# Antibody Fv designs against a Moraxella atlantae deaminase

Target, a deaminase from Moraxella atlantae: MNFMQYAYEVSKQSTCLKRRVGCVVVKDNIVISIGFNHGYDEVCHCDMNNKNPHVLHAEEMALKDIDSADSIYVTYKPCDKCMLIIQSKGIKNVYYK

Starting Fv, with its heavy (H:) and light (L:) chains each numbered sequentially: VH: EVQLQESGAELMKPGASVKISCKATGYTYTVYAVEWIKQRPGHSLEWIGEIWINFDIIYYNEKVKGKVTFTADASSNTAYMQLSSLTSEDSAVYYCARDDDHHDYWGQGTTLTVSS VL: DIELTQSPATLSVTPGDSVSLSCRASQSIRDDLHWYQQKSHESPRLLIKYADELLSGIPSRFSGSGSGTDFTLSINSVETEDFGVYFCQQVFERPLTFGGGTKLDIK

Computed backbone of the complex, before any changes:
């Protein structure tokens, strides 16, 4: 039940060359979704002028089909855009390294 | 344009408490993190902790637990740092800071002087 | 706590020189290192995030490199406005510690 360690293991699935991000979403003490950043970009962050639809953050992947959850674990600090998404899902507990 | 405005310089006696504010202007996002940084004269920067505005997430440096309390007022875009039981070791400049993907924002610094 | 050791402590140069500033972490921190500049009586300014990501508005003469434990901030052709103190910060593991700084002085 170490959800941060699970997020770390998930991050190993990232195809990013530089920064590999893993994410797990938890409801009722159960992991209900996972995500990892996806793309060939060496820099992985939310871009307010993003015209490249192939940039997907770990949080975005993990939350794509989630209506609500209790907590989210991320191996990197979420950007402001990802935090807004987390808030919109009613998630109150955000853990990041 | 985003700006962080800190409260003014404080002269305090040992044992007192002080509350430093950091107000964001320029239509900042509703959810963002504020970092608190301490710099004593002749010393490097020290990370105190972080608070997310409009979210119940706070992290403290373990060295300041019991000394420092973060609060925020989301409706006024203001973060607060309260220091209690002041000693001369608390004399420093205190910064609030925030970044986004492409920019950073820093308050002007609040000088706290604790003297008997 | 993760220690960051910056070297040299002071670096004296003439405008136009190229310089490299070192930051070494006491353990691997991936690429989770930021670089700041602080001029006298001013707030710090973030230059570089995550070892090599130059912030918007920072001159391209600044660059960063490294990962793991060894990181470098480079300034190609130092200008007079670049003199000041440079700090590294790790953002890998709380508390998010800073290095002791490198002072860049005019020779």
């Amino acid at each position: 039940m170490n959800f941060m360690q699970y997020a770390y293991e998930v991050s190993k699935q990232s195809t990013c060359l530089k920064r590999r991000v893993g994410c797990v979403v938890v409801k009722d003490n159960i992991v209900i979704s996972i995500g990892f950043n996806h793309g060939y970009d060496e820099v992985c962050h939310c871009d307010m002028n993003n015209k490249n639809p192939h940039v997907l953050h770990a949080e975005e992947m993990a939350l794509k089909d989630i209506d609500s959850a209790d907590s989210i674990y991320v191996t990197y600090k979420p950007c402001d855009k990802c935090m807004l998404i987390i808030q919109s899902k009613g998630i109150k507990n955000v853990y990041y390294k | 344009e985003v700006q962080l405005q800190e409260s003014g310089a404080e002269l305090m006696k040992p044992g007192a408490s002080v509350k430093i504010s950091c107000k964001a202007t320029g239509y900042t996002y509703t959810v963002y993190a504020v970092e608190w940084i301490k710099q004593r004269p002749g010393h490097s920067l020290e990370w105190i902790g972080e608070i997310w505005i409009n979210f119940d997430i706070i992290y403290y440096n373990e060295k300041v637990k019991g000394k420092v309390t973060f609060t925020a007022d989301a409706s006024s875009n203001t973060a607060y740092m309260q220091l209690s039981s002041l000693t001369s070791e608390d004399s420093a400049v205190y910064y609030c800071a925030r970044d986004d993907d492409h920019h950073d924002y820093w308050g002007q610094g609040t000088t706290l002087t604790v003297s008997s | 706590d993760i220690e960051l050791t910056q070297s040299p402590a002071t670096l004296s140069v003439t405008p136009g020189d190229s310089v490299s500033l070192s930051c070494r972490a006491s353990q691997s921190i991936r690429d989770d290192l930021h670089w700041y500049q602080q001029k006298s009586h001013e707030s710090p300014r973030l230059l570089i995030k995550y070892a090599d990501e130059l912030l918007s508005g920072i001159p391209s003469r600044f660059s960063g490199s490294g990962s793991g434990t060894d990181f470098t901030l480079s300034i190609n052709s130092v200008e007079t406005e670049d003199f000041g103190v440079y700090f590294c910060q790790q953002v890998f593991e709380r508390p998010l510690t800073f290095g002791g700084g490198t002072k860049l002085d005019i020779k």

Every structure and every effect on binding described here is a computational prediction, not a measurement.

## Design 1

We begin with H:N54F, L:Y50R and L:F92P. H:Asn54, in CDR-H2, makes a backbone hydrogen bond to the target's Gln87 (residues without a prefix are always the target's). L:Tyr50, in CDR-L2, has a backbone hydrogen bond to Lys18 and lies against Arg19 and Tyr76, while L:Phe92 in CDR-L3 rests on Lys97.

The result is predicted to bind far worse than the starting Fv, which remains the working design. No reliable pose emerges, and each mutation is a suspect: arginine brings positive charge to Lys18 and Arg19, proline constrains CDR-L3, and phenylalanine may not suit the CDR-H2 turn.

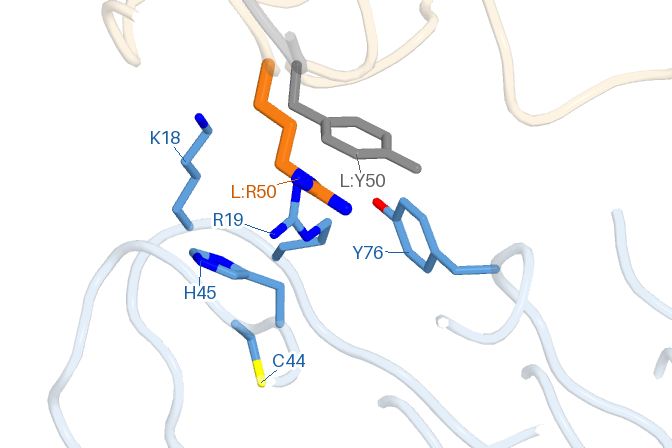
L:Y50R laid onto the starting pose near Lys18, Arg19 and Tyr76, with the old side chain gray, the new one orange and target residues blue. Each close-up shows one of several predicted models, with close polar atoms joined by dashes; a bond that most other predictions lack is treated as absent in the text.

## Design 2

Next come H:V31S and L:R94I. H:Val31, in CDR-H1, sits against Leu84, and L:Arg94, in CDR-L3, hydrogen-bonds to the backbone of Tyr96.

This Fv is expected to be a weaker binder, so neither mutation is kept. The model cannot place it with confidence. Serine is a poor partner for leucine, and isoleucine has no side-chain donor, but we cannot separate the two effects.

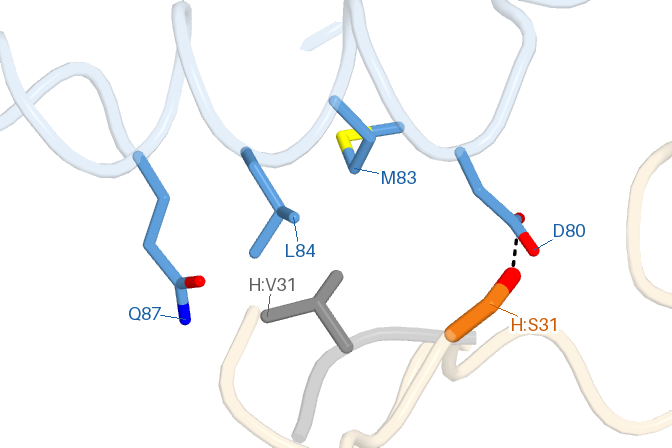
H:V31S beside Asp80, Met83, Leu84 and Gln87.

## Design 3

H:N54V is made alone, at the residue whose backbone hydrogen-bonds to Gln87.

It is predicted to bind much more weakly, with no dependable pose, and is dropped. Why should a side chain matter when the contact is through the main chain? Asparagine readily adopts turn conformations that β-branched valine resists, so my guess is that valine distorts the loop. Phenylalanine may have posed a similar problem in design 1.

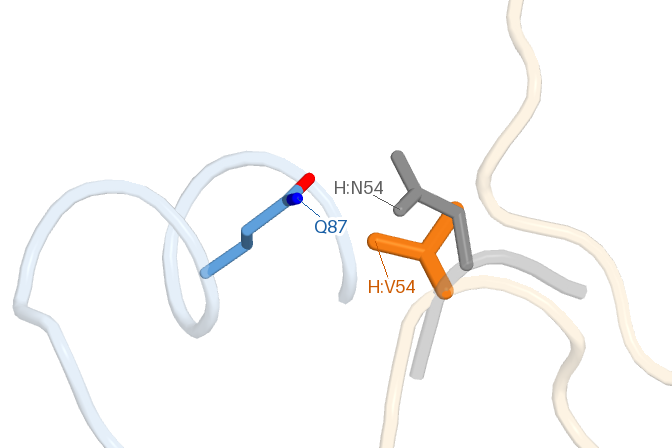
H:N54V next to Gln87.

## Design 4

This design combines H:I57V, H:H102D and L:R30M. H:Ile57 in CDR-H2 leans on Val94, and H:His102 in CDR-H3 has no lasting target contact. L:Arg30 in CDR-L1 hydrogen-bonds to the Thr75 backbone and to Tyr76, against which it also packs.

The combination is predicted to bind better and becomes the working design. H:Val57 now meets Met83 as well as Val94. H:Asp102 just grazes Asn49, L:Met30 only brushes Tyr76 and Lys97, and H:Trp52 stops packing against Tyr96. Valine may fit the hydrophobic patch more comfortably, or the lower positive charge may suit a lysine-rich surface. No single mutation can claim the gain.

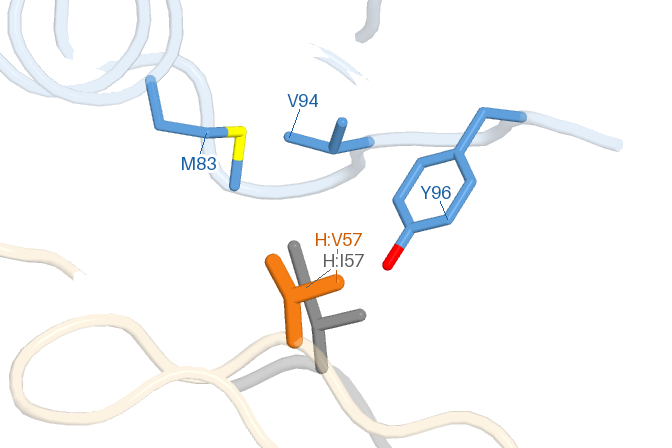
H:I57V with Met83, Val94 and Tyr96.

## Design 5

H:V31N again replaces the valine against Leu84. It comes with L:V91Q, at a CDR-L3 position that makes no persistent contact with the target.

We now expect a much weaker binder, and the working design stands. The pose is too uncertain to read. Both designs that make H:Val31 polar have lost ground, which suggests a need for hydrophobic character there, although each carries a second mutation. Glutamine could equally disturb the packing of CDR-L3.

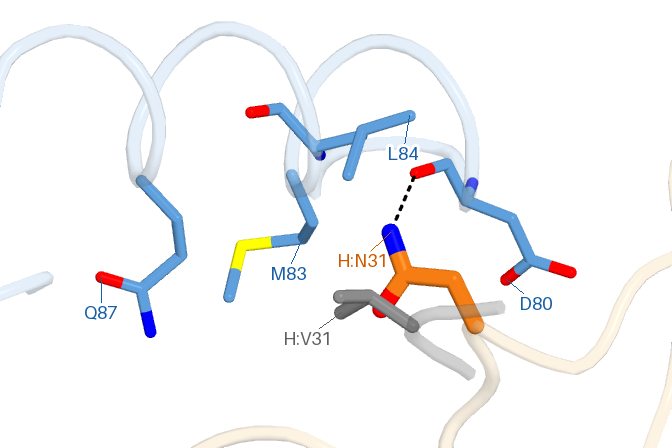
H:V31N among Asp80, Met83, Leu84 and Gln87.

## Design 6

The pair here is H:T30P and L:R94F. H:Thr30, in CDR-H1, does not steadily engage the target. L:Arg94 at this stage hydrogen-bonds to the backbones of Tyr96 and Lys97 and lies along Lys97.

The Fv is predicted to bind more tightly, and both mutations enter the working design. H:Pro30 settles against Leu84 and L:Phe94 against Tyr96, while L:Tyr50 loses its backbone hydrogen bond to Lys18. Either new nonpolar contact could help, and proline may also stiffen its loop. The arginine's hydrogen bonds appear dispensable, so their loss alone is unlikely to explain design 2.

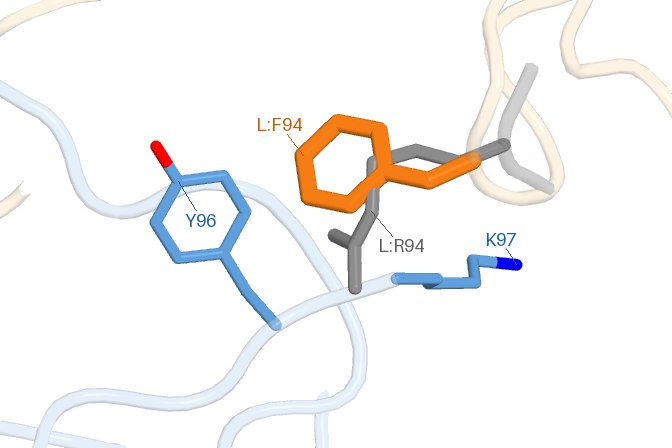
L:R94F alongside Tyr96 and Lys97.

## Design 7

H:A33S changes a CDR-H1 alanine that makes only glancing contact with Lys77 and Asp80.

This is expected to be a stronger binder, and we carry it forward. H:Ser33 hydrogen-bonds to Lys77, while the salt bridge from H:Glu35 to that lysine disappears. As the only mutation, serine earns the credit. Its hydroxyl probably gives the lysine a well-placed partner with little added bulk, enough to outweigh the lost ion pair.

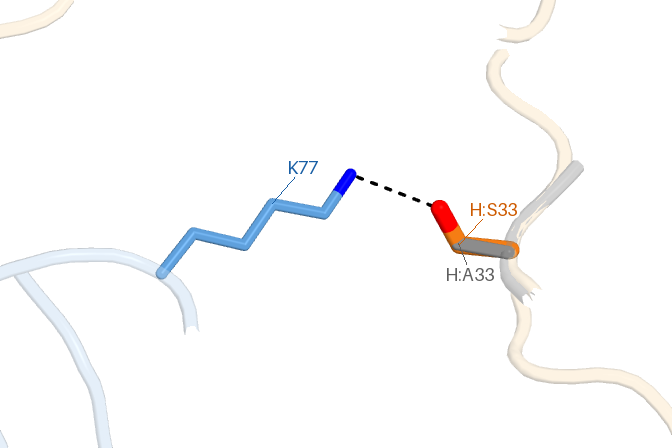
H:A33S beside Lys77.

## Design 8

Now we make H:Y32D, H:R98Y and L:Y50E. H:Tyr32 in CDR-H1 only skims Asp80, with which H:Arg98 in CDR-H3 forms a salt bridge. L:Tyr50 packs against Arg19 and, in the current model, again has its backbone hydrogen bond to Lys18.

Predicted binding is far worse, and the mutations are discarded. There is no trustworthy pose, but the charges suggest a cause: Asp80 loses its positive partner and gains a negative neighbor. Glutamate looks complementary to Lys18 and Arg19, yet it gives up the tyrosine ring, which may also cost something.

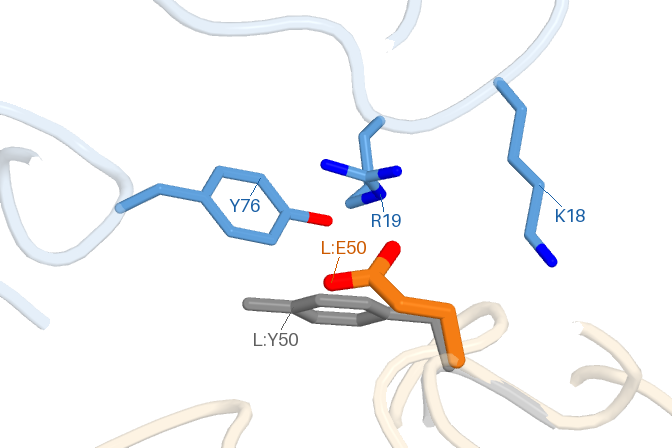
L:Y50E laid onto the earlier design's pose near Lys18, Arg19 and Tyr76.

## Design 9

H:D100E lengthens an acidic CDR-H3 side chain that has no stable contact with the target.

The Fv is predicted to bind about as well as before, so the working design keeps its aspartate. Glutamate finds no steady partner either, and with the charge unchanged there is little reason for a difference.

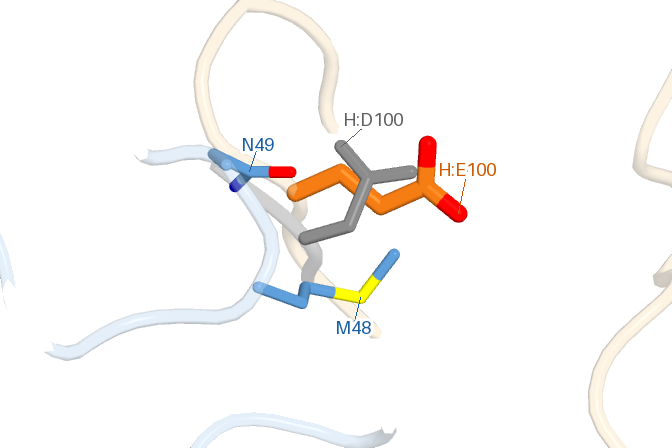
H:D100E in the vicinity of Met48 and Asn49.

## Design 10

H:D100E returns, together with H:I53V and H:N54G in CDR-H2. Of the old residues, only H:Asn54 consistently touches the target, through its backbone hydrogen bond to Gln87.

This version is predicted to bind better and takes over as the working design. H:Gly54 keeps the hydrogen bond, and neither H:Val53 nor H:Glu100 engages the target, so the contacts do not explain the gain. Since H:D100E was neutral alone, I suspect the CDR-H2 pair. Glycine, like asparagine, accepts backbone angles that are awkward for valine and phenylalanine.

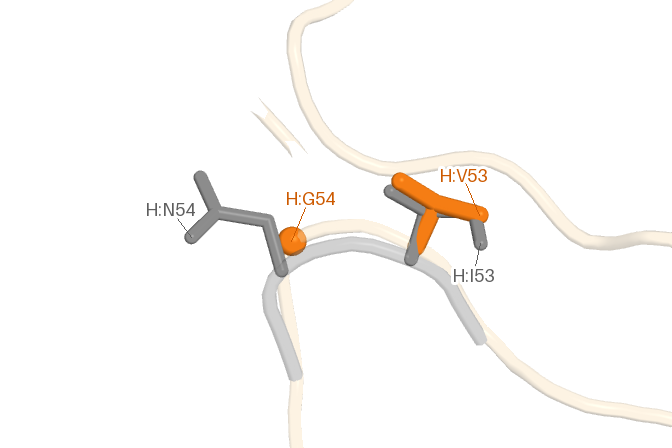
H:N54G and H:I53V, with no target residue close enough to be drawn.

## Design 11

Here the mutations are H:W52M, H:Y59M and L:M30V. In CDR-H2, H:Trp52 covers Lys77, Asp80 and Met83 and hydrogen-bonds to Tyr96, while H:Tyr59 packs against Tyr96 and hydrogen-bonds to the Val94 backbone. L:Met30 lightly touches Tyr8.

A much weaker binder is expected, and the working design is unchanged. H:Met52 lies against Met83 and Tyr96 without a hydrogen bond, and H:Met59 and L:Val30 make no lasting contact. CDR-H1 rearranges too: H:Tyr32 moves onto Asp80, Met83 and Leu84, while H:Tyr29 leaves Asp80 and Lys81 and H:Pro30 leaves Leu84. The lost aromatics are the likeliest cause, since methionine supplies neither their flat surfaces nor their donors.

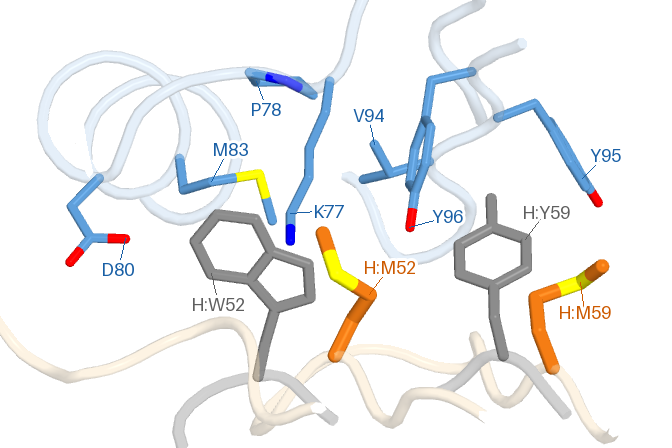
H:W52M and H:Y59M facing Lys77, Asp80, Met83, Val94 and Tyr96.

## Design 12

L:Y50H and L:F92V both shrink light-chain aromatics. L:Tyr50 rests on Arg19 and Tyr76, and L:Phe92 is by now only in slight contact with Tyr8 and Lys97.

Predicted binding is essentially unchanged, and we keep neither. L:His50 preserves the packing and adds a hydrogen bond to Tyr76, L:Val92 grazes Lys97, and H:Glu50 no longer packs against Tyr96. A smaller ring seems adequate at L:50, and L:92 appears peripheral.

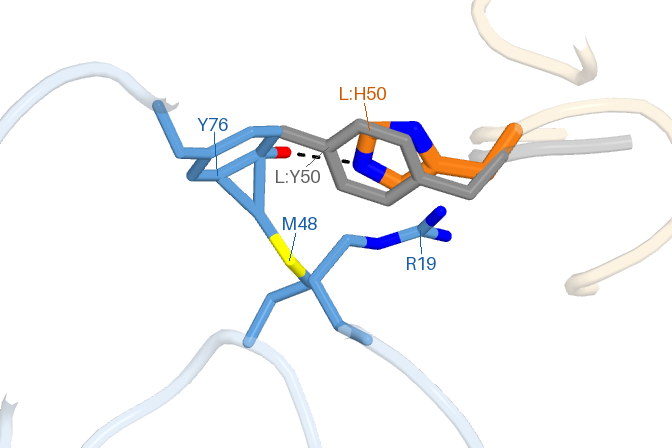
L:Y50H with Arg19, Met48 and Tyr76.

## Design 13

H:E50K and L:D31K each reverse a charge. H:Glu50, in CDR-H2, forms a salt bridge with Lys77 and both hydrogen-bonds to and packs against Tyr96. L:Asp31, in CDR-L1, paired with Lys18 at the start but now only brushes Tyr76.

The mutant is predicted to bind far more weakly and is set aside. It yields no credible pose. I suspect H:E50K most, because it replaces the partner of Lys77 with a like charge, though a lysine near Lys18 could add repulsion.

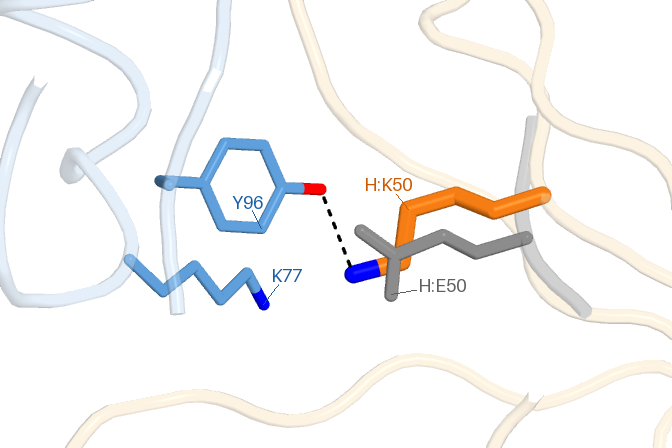
H:E50K beside Lys77 and Tyr96.

## Design 14

H:G54N and H:V57I restore starting residues and are joined by L:F94Q. H:Gly54 has the backbone hydrogen bond to Gln87, H:Val57 touches Met83 and Val94, and L:Phe94 lies against Tyr96.

We expect a binder of about the same strength, so the working design stays. H:Asn54 retains the hydrogen bond, H:Ile57 touches only Val94, L:Gln94 scarcely reaches Tyr96, and H:Glu50 loses its packing there. Unless their effects cancel, none of the replaced residues is essential, which cautions against crediting them individually for earlier gains.

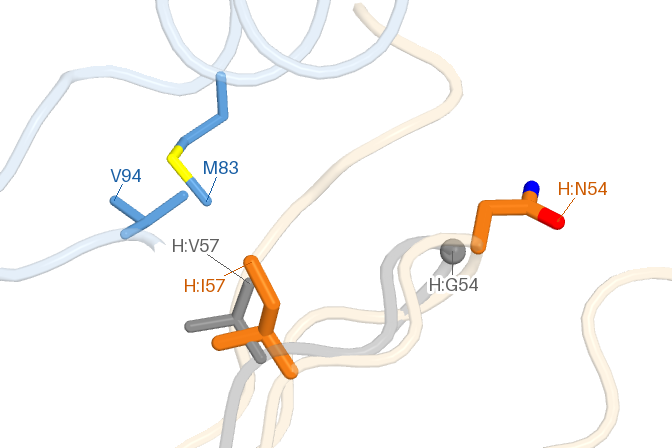
H:V57I and H:G54N, shown with Met83 and Val94.

## Design 15

L:F94Y adds a hydroxyl to the ring that sits against Tyr96.

It is predicted to bind neither better nor worse, and phenylalanine stays. L:Tyr94 keeps the Tyr96 contact and extends to Lys97, but the hydroxyl gains no hydrogen bond, which may be why it adds nothing.

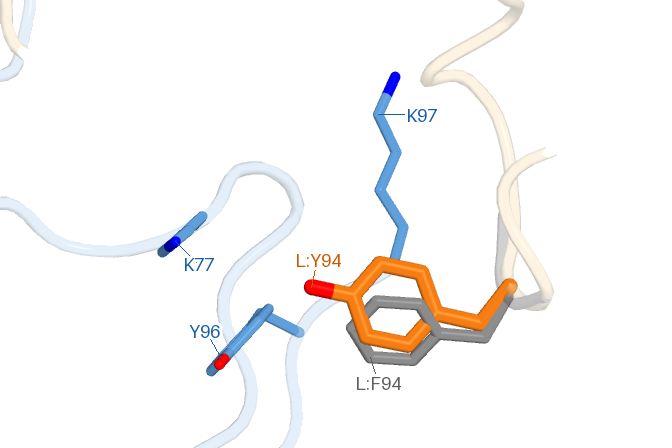
L:F94Y with Lys77, Tyr96 and Lys97.

## What this target wants

The best of the run is design 10, which has a confidently modelled interface and is predicted to bind far better than the starting Fv. It carries H:T30P, H:A33S, H:I53V, H:N54G, H:I57V, H:D100E, H:H102D, L:R30M and L:R94F.

Its sequence: VH: EVQLQESGAELMKPGASVKISCKATGYTYPVYSVEWIKQRPGHSLEWIGEIWVGFDVIYYNEKVKGKVTFTADASSNTAYMQLSSLTSEDSAVYYCARDEDDHDYWGQGTTLTVSS VL: DIELTQSPATLSVTPGDSVSLSCRASQSIMDDLHWYQQKSHESPRLLIKYADELLSGIPSRFSGSGSGTDFTLSINSVETEDFGVYFCQQVFEFPLTFGGGTKLDIK

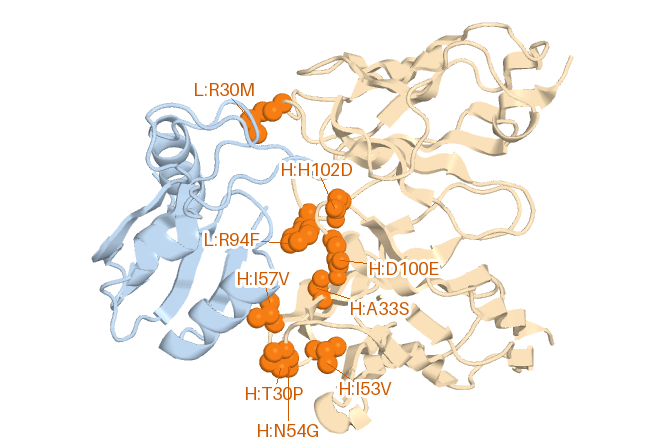
The final complex, with the target pale blue, the binder pale orange and side chains that differ from the start as orange spheres.

The predictions favor an interface built around CDR-H2. Aromatics with hydrogen-bond donors suit H:52 and H:59, where tryptophan reaches Tyr96 and tyrosine the Val94 backbone. H:Phe55, never varied, and a small aliphatic residue at H:57 cover the patch around Met83 and Val94. H:54 does best as glycine or asparagine, with its backbone bonded to Gln87, and nonpolar residues at H:30 and H:31 suit the neighborhood of Leu84.

Charged target residues call for matched partners: glutamate at H:50 and serine at H:33 for Lys77, and arginine at H:98 for Asp80. On the light chain, L:Glu53 pairs with Arg19 and L:Asp32 with Lys97. A ring, either tyrosine or histidine, suits L:50 against Arg19 and Tyr76, while L:94 accepts phenylalanine, tyrosine or glutamine.

The clearest thing to avoid is valine at H:54. With less certainty, because the mutations came in groups, the predictions also disfavor polar residues at H:31, charged residues at L:50, loss of the CDR-H2 aromatics, and like charges facing Lys77 or Asp80.